# Side-chain changes in a minibinder designed against a barnase inhibitor

## Sequences and site

The target, a barnase inhibitor from Pseudomonadota: MRTVHVDGTKIKDWASFFDEFSSAFGFPDFFGRNMDAWIDCMTNLDEEFSSVYVQPGELVCVALDGAAEFKERCPDQFQAFVESAAFVNWRRLEIGEPAILVLSFNV

The starting design, a 90-residue minibinder: SKSYTVTAEAPEEEIEALAEELRDFLQDALFEGKVLLMSPPSVYEIEDDPGRARLAAFFLVQDEEAEEVVKKIEEIAKKYGVEVEIKNKN

In silico complex, binder last:
């Protein structure tokens, strides 16, 4: 399992949400800065498209630092994060691939 | 810590409602430090039965919280009339 920290204290809007995830995972320069693009990048973390990646069958733990502050400040982004993480795992399970994302909150 | 998988199969409407409440419960447990990590509950279709769906989730829980968290998940599932399978993976 590979753990990636995302600094929730730096997220205040959609732009900073995509900045912090792009920085933490090293998303490719063509990253579209929307939730569909985020889902695609996270779905493919077992491929070498992002700077942070894992081997097939390995889990990625998204460790959200300052999770309480982030949720309070940005409820829409927090909800989209959790829902989209579920969708990433669902898409993989639908095609016979193992789930890839787990979440951890540091409050 | 103890790790668990949660699986269920039921009519789609009940599975979707269970998944939403289970997600909210596990999120709260993460914020309280009782649960250390979780996969967000996933709902997916059964190909030969479009009126039914499956639920899958995973969580890691503090040893001293495990019994209470498992019991609460069973209570939530019972509210929707859904039979869940909760397996300890330790």
């Amino acid at each position: 399992m590979r753990t990636v920290h995302v600094d929730g204290t730096k997220i205040k809007d959609w732009a900073s949400f995509f900045d912090e995830f792009s920085s933490a995972f090293g998303f490719p320069d063509f990253f579209g800065r929307n939730m569909d693009a985020w889902i695609d990048c996270m779905t493919n973390l077992d491929e070498e498209f992002s700077s942070v990646y894992v081997q097939p069958g390995e889990l990625v733990c998204v460790a959200l630092d300052g999770a309480a502050e982030f949720k309070e400040r940005c409820p829409d982004q927090f909800q989209a994060f959790v829902e989209s993480a579920a969708f990433v795992n669902w898409r993989r399970l639908e095609i016979g691939e193992p789930a890839i994302l787990v979440l951890s909150f540091n409050v | 810590s103890k790790s668990y998988t949660v699986t269920a199969e039921a009519p789609e409407e009940e599975i979707e409602a269970l998944a939403e409440e289970l997600r909210d419960f596990l999120q709260d447990a993460l914020f309280e430090g009782k649960v250390l990590l979780m996969s967000p509950p996933s709902v997916y279709e059964i190909e030969d039965d479009p009126g039914r769906a499956r639920l899958a989730a995973f969580f890691l829980v503090q040893d001293e919280e495990a019994e209470e968290v498992v019991k609460k998940i069973e209570e939530i599932a019972k509210k929707y009339g859904v039979e869940v399978e909760i397996k300890n993976k330790n």

All structures and effects on binding described here were obtained by computational prediction, and none was measured.

The site spanned helices and an adjoining strand of the target. The binder's first helix laid Arg23, Gln27, Leu30 and Phe31 across a largely nonpolar patch around target Phe78, Val82 and Phe105. Its second strand, carrying Leu37 and Met38, paired with the target backbone at Leu103. Binder residues Pro40 to Tyr44 then followed the target's helical surface from Ala85 to Glu94. Each variant was made from, and compared with, the running best, initially the starting design.

## M38E

Predicted affinity declined steeply with M38E. Binder Met38 had shared a backbone hydrogen bond with target Leu103, whereas the variant could not be placed reliably. Glutamate retains the same backbone groups, so the cause probably lay in the side chain, perhaps in the cost of bringing a charge into nonpolar surroundings.

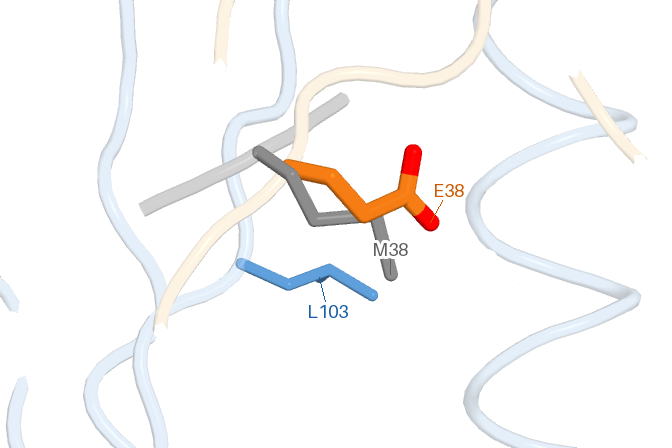
M38E beside target Leu103, with the old side chain in gray, the new one in orange and the target in blue. Throughout, dashed lines are the polar contacts of just the one model drawn; the text counts only contacts that most of the models share.

## L30E

The L30E variant was predicted to bind far worse. Leu30, in the binder's first helix, had rested against target Phe105, and with glutamate no dependable binding mode emerged. A carboxylate is costly to remove from water and was presumably a poor partner for the aromatic ring.

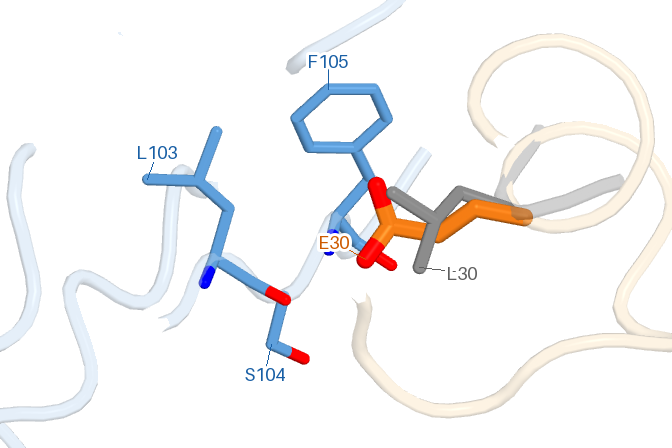
L30E superposed on the earlier pose, with target Leu103, Ser104 and Phe105.

## M38R

The M38R variant was expected to show much weaker binding than the running best. The strand pairing between binder Met38 and target Leu103 again gave way to an uncertain complex. Since both charges had failed, the difficulty seemed not to be specific to an acidic side chain.

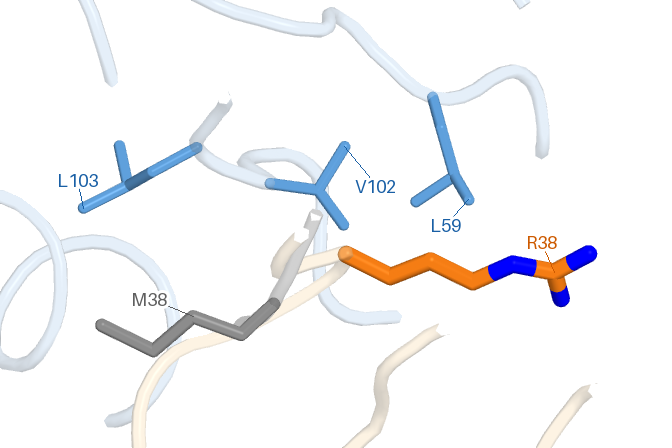
M38R superposed on the earlier pose, with target Leu59, Val102 and Leu103.

## F31S/M38I

Together, F31S/M38I greatly weakened the modelled interaction. Binder Phe31 had nestled among target Ala67, Ala68, Lys71, Phe78, Phe105 and Val107, a pocket that serine is too small to fill. Isoleucine meanwhile put a branched side chain on the strand paired with target Leu103. No trustworthy pose remained, and the two effects could not be separated.

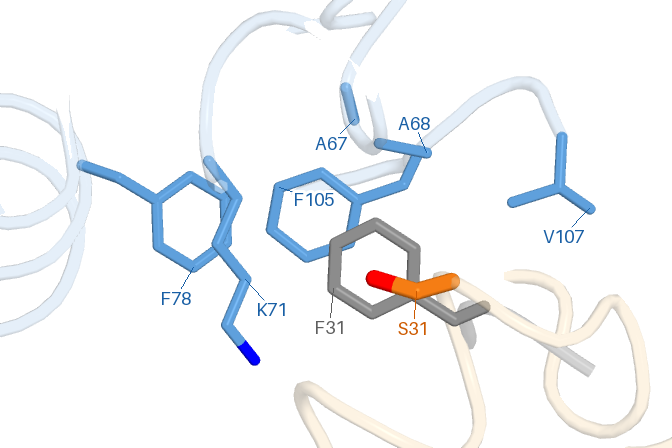
F31S among target Ala67, Ala68, Lys71, Phe78, Phe105 and Val107.

## F31D

With F31D in place, computed binding was far weaker than for the running best. Without its ring against target Phe78 and Phe105, the binder had no well-defined position. Aspartate might in principle have paired with target Lys71, but the pocket appeared to need nonpolar bulk.

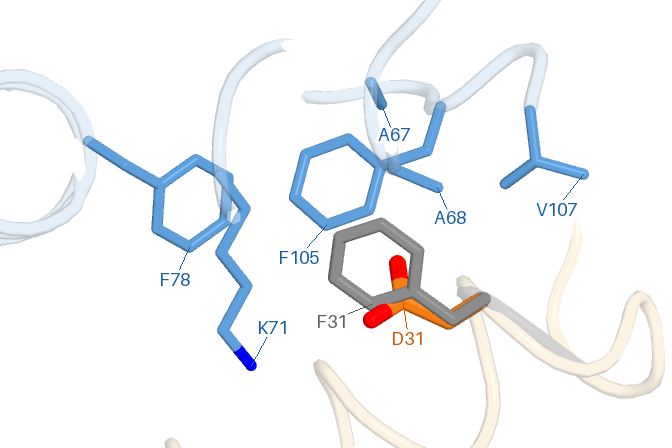
F31D superposed on the earlier pose, with target residues including Lys71, Phe78 and Phe105.

## S39V

After S39V, the complex was predicted to form far less readily. Ser39, in the binder's second strand, had only grazed target Asn89, Leu101 and Val102, yet the variant lacked a credible pose. Such light contacts did not explain so large a loss.

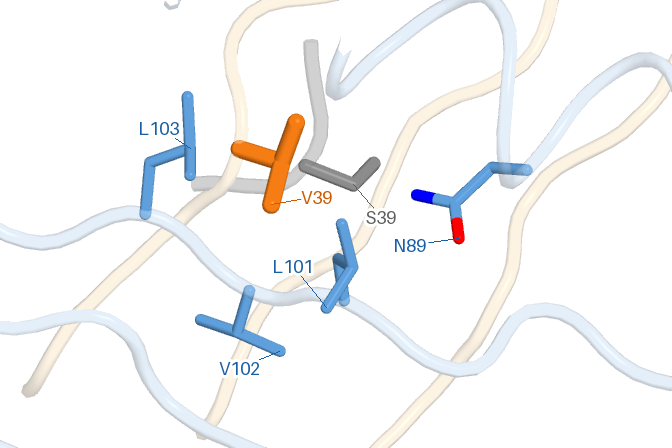
S39V with target Asn89, Leu101, Val102 and Leu103.

## Y44V

Y44V brought a decline in predicted affinity. Tyr44, in the binder's third strand, had lain against target Leu93 and Glu94, while valine made no persistent contact, probably for lack of reach. Binder Leu37 also lost its contact with target Ser104.

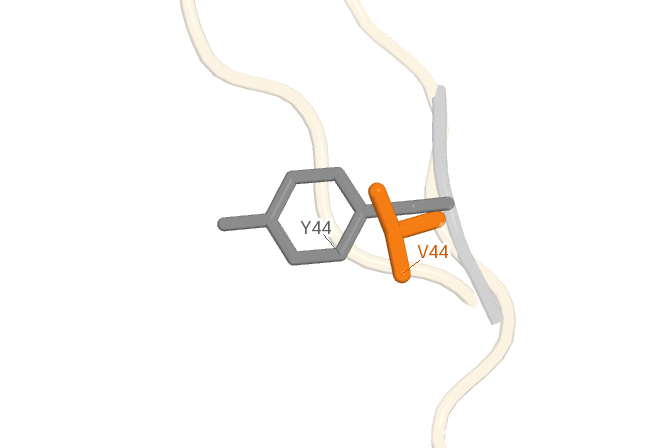
Y44V with the old binder superposed on the new pose and no target residue near enough to draw.

## P40F

The P40F variant bound far worse in the predictions. The binder's loop residue Pro40 had fitted against target Ala85, Ala86 and Leu103, and phenylalanine left the complex unresolved. The large ring may have crowded this recess, or the loop may have depended on proline's rigidity.

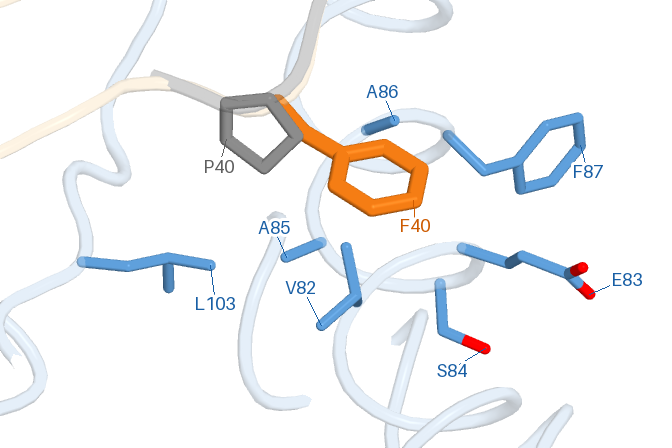
P40F superposed on the earlier pose, with target Val82 through Phe87 and Leu103.

## F31S/E45K

Much weaker binding was expected of the F31S/E45K variant, for which no reliable arrangement was found. Glu45, in the binder's third strand, had brushed target Glu94, so lysine offered a complementary charge. Removing binder Phe31 from its pocket was the likelier cause, given F31D, although neither change was tested alone.

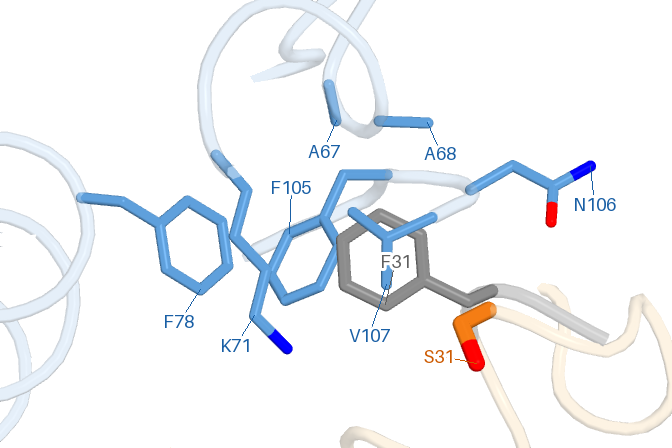
F31S with target residues including Lys71, Phe78, Phe105 and Asn106.

## Q27L

Q27L strengthened the modelled interaction. Gln27, in the binder's first helix, had contacted target Val82; leucine kept that contact and also reached target Phe105. Lying a helical turn from binder Leu30 and Phe31, it plausibly extended their hydrophobic face over a surface ill suited to an amide. This variant became the running best.

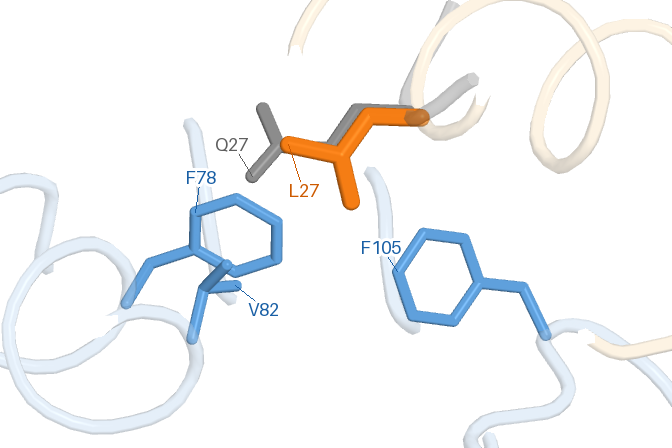
Q27L with target Phe78, Val82 and Phe105.

## F58M/N88R

With F58M/N88R added, predicted binding was stronger than for the running best. Phe58, in the binder's fourth strand, had scarcely met target Val102, whereas the more flexible methionine settled against both Leu59 and Val102 of the target. Binder position 88, in the fifth strand, made no lasting contact before or after. The contacts pointed toward Met58, but no variant isolated it. Both changes were carried forward with Q27L.

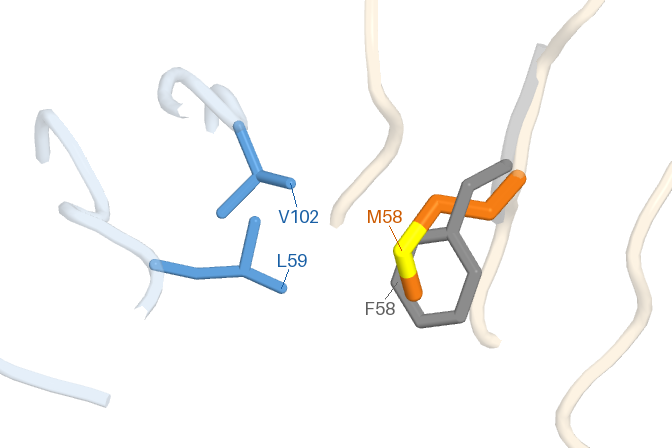
F58M with target Leu59 and Val102.

## E12K

Following E12K, the complex was predicted to form about as readily as before. Neither glutamate nor lysine at this position in the binder's first helix engaged the target steadily, which probably explained why reversing the charge mattered little. The change was not retained.

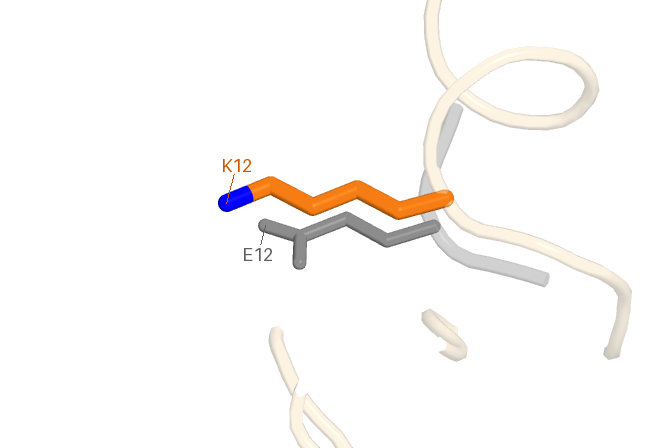
E12K, with no target residue near enough to draw.

## Y44R

Computed affinity fell sharply with Y44R. The contacts of binder Tyr44 with target Leu93 and Glu94 disappeared, and the binder adopted a different pose. Arginine formed no stable salt bridge to target Glu94 despite its reach. Taken with Y44V, this suggested that the aromatic ring mattered more than length or hydrophobicity alone.

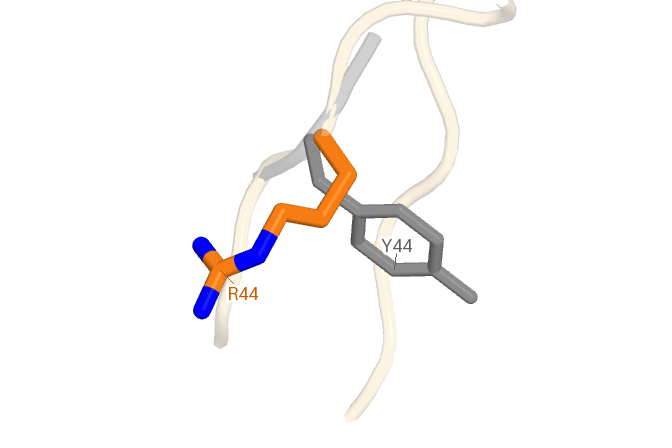
Y44R with the old binder superposed on the new pose and no target residue within drawing range.

## M38F

The M38F variant was predicted to bind far worse. Binder Phe38 preserved the backbone hydrogen bond to target Leu103 and added packing against that residue, while binder Leu30 and Phe31 gained contacts with target Ser104 and Val107, respectively. These gains did not account for the result. One reading of all the changes at position 38 was that it needed a slender, flexible, uncharged side chain.

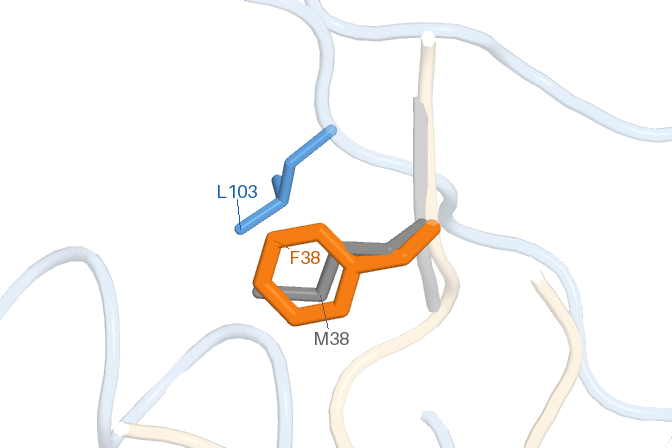
M38F beside target Leu103.

## S42D/Y44H

The S42D/Y44H variant was expected to bind much more weakly than the running best. Ser42, in the binder's third strand, had hydrogen-bonded to the backbone of target Ala86 and leaned on target Trp90. The pose shifted, and neither new residue held a consistent contact. The added charge, the loss of tyrosine against target Leu93 and Glu94, or both could have been responsible.

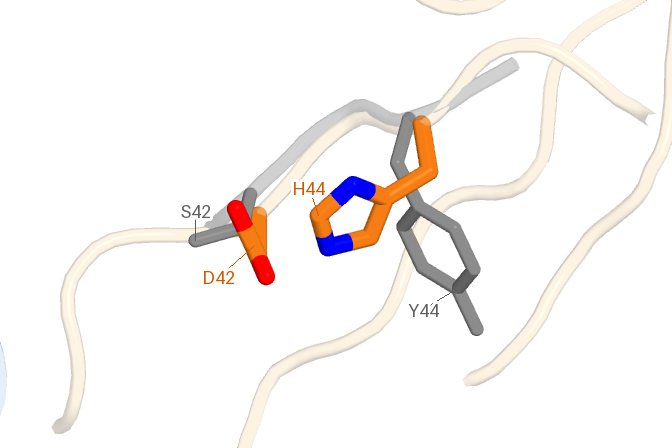
S42D/Y44H with the old binder superposed on the new pose and no target residue close enough to show.

## S42I

S42I strengthened the predicted interaction and was retained. Binder Ile42 gave up serine's hydrogen bond and packed against target Ala86 and Trp90, suggesting that covering this nonpolar surface was worth more than the polar bond. Binder Glu45 also lost both a backbone hydrogen bond to target Glu94 and its close approach to that residue's negative charge, so reduced repulsion may have contributed.

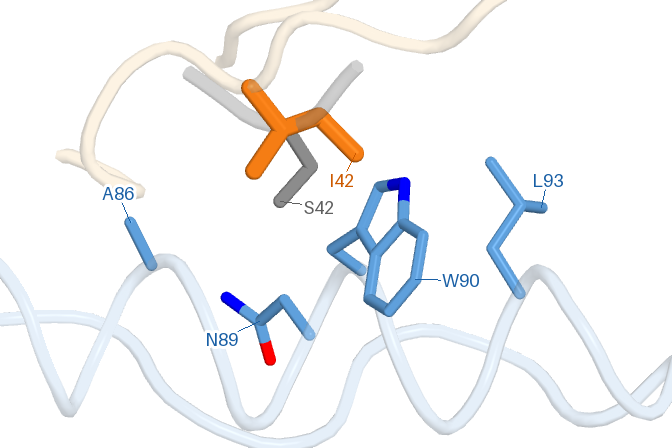
S42I with target Ala86, Asn89, Trp90 and Leu93.

## Q27L/S42I/F58M/N88R

The best design overall combined Q27L/S42I/F58M/N88R. Its interface was modelled with confidence, and it was predicted to bind far better than the starting design.

Its sequence: SKSYTVTAEAPEEEIEALAEELRDFLLDALFEGKVLLMSPPIVYEIEDDPGRARLAAMFLVQDEEAEEVVKKIEEIAKKYGVEVEIKRKN

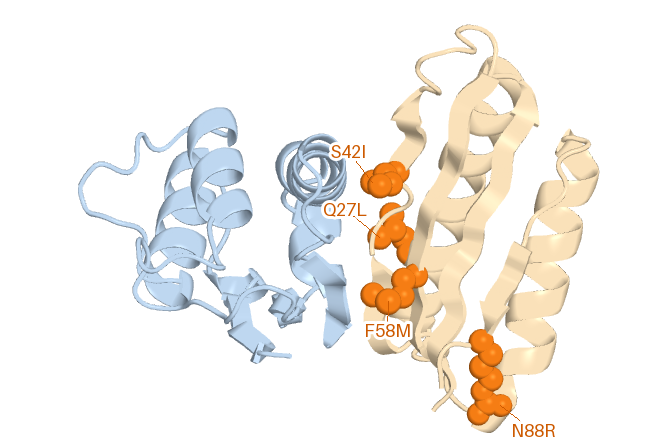
The final complex, with the target in pale blue, the binder in pale orange and side chains that differ from the start as orange spheres.

## What the target wanted from a binder

The predictions favored a hydrophobic interface on either side of a backbone pairing between binder Met38 and target Leu103. On the binder's helix, they favored leucines at 27 and 30 and phenylalanine at 31, which with Arg23 covered target Phe78, Val82 and Phe105. Further along the binder, they favored compact Pro40 against target Ala85 and Ala86, aliphatic Ile42 against target Trp90, and aromatic Tyr44 against target Leu93. Binder Leu37 added nonpolar contact with target Met1 and Val102. Binder Met58 was supported only jointly with Arg88 and was not among the final design's main contacts.

The predictions disfavored charge at binder positions 30, 31 and 38, phenylalanine at 38 or 40, valine at 39, and every tested replacement of Tyr44. Nonpolar side chains thus appeared to help where they replaced polar ones already resting on a hydrophobic target surface, as at 27 and 42, whereas extra bulk or additional contacts alone did not ensure better predicted binding.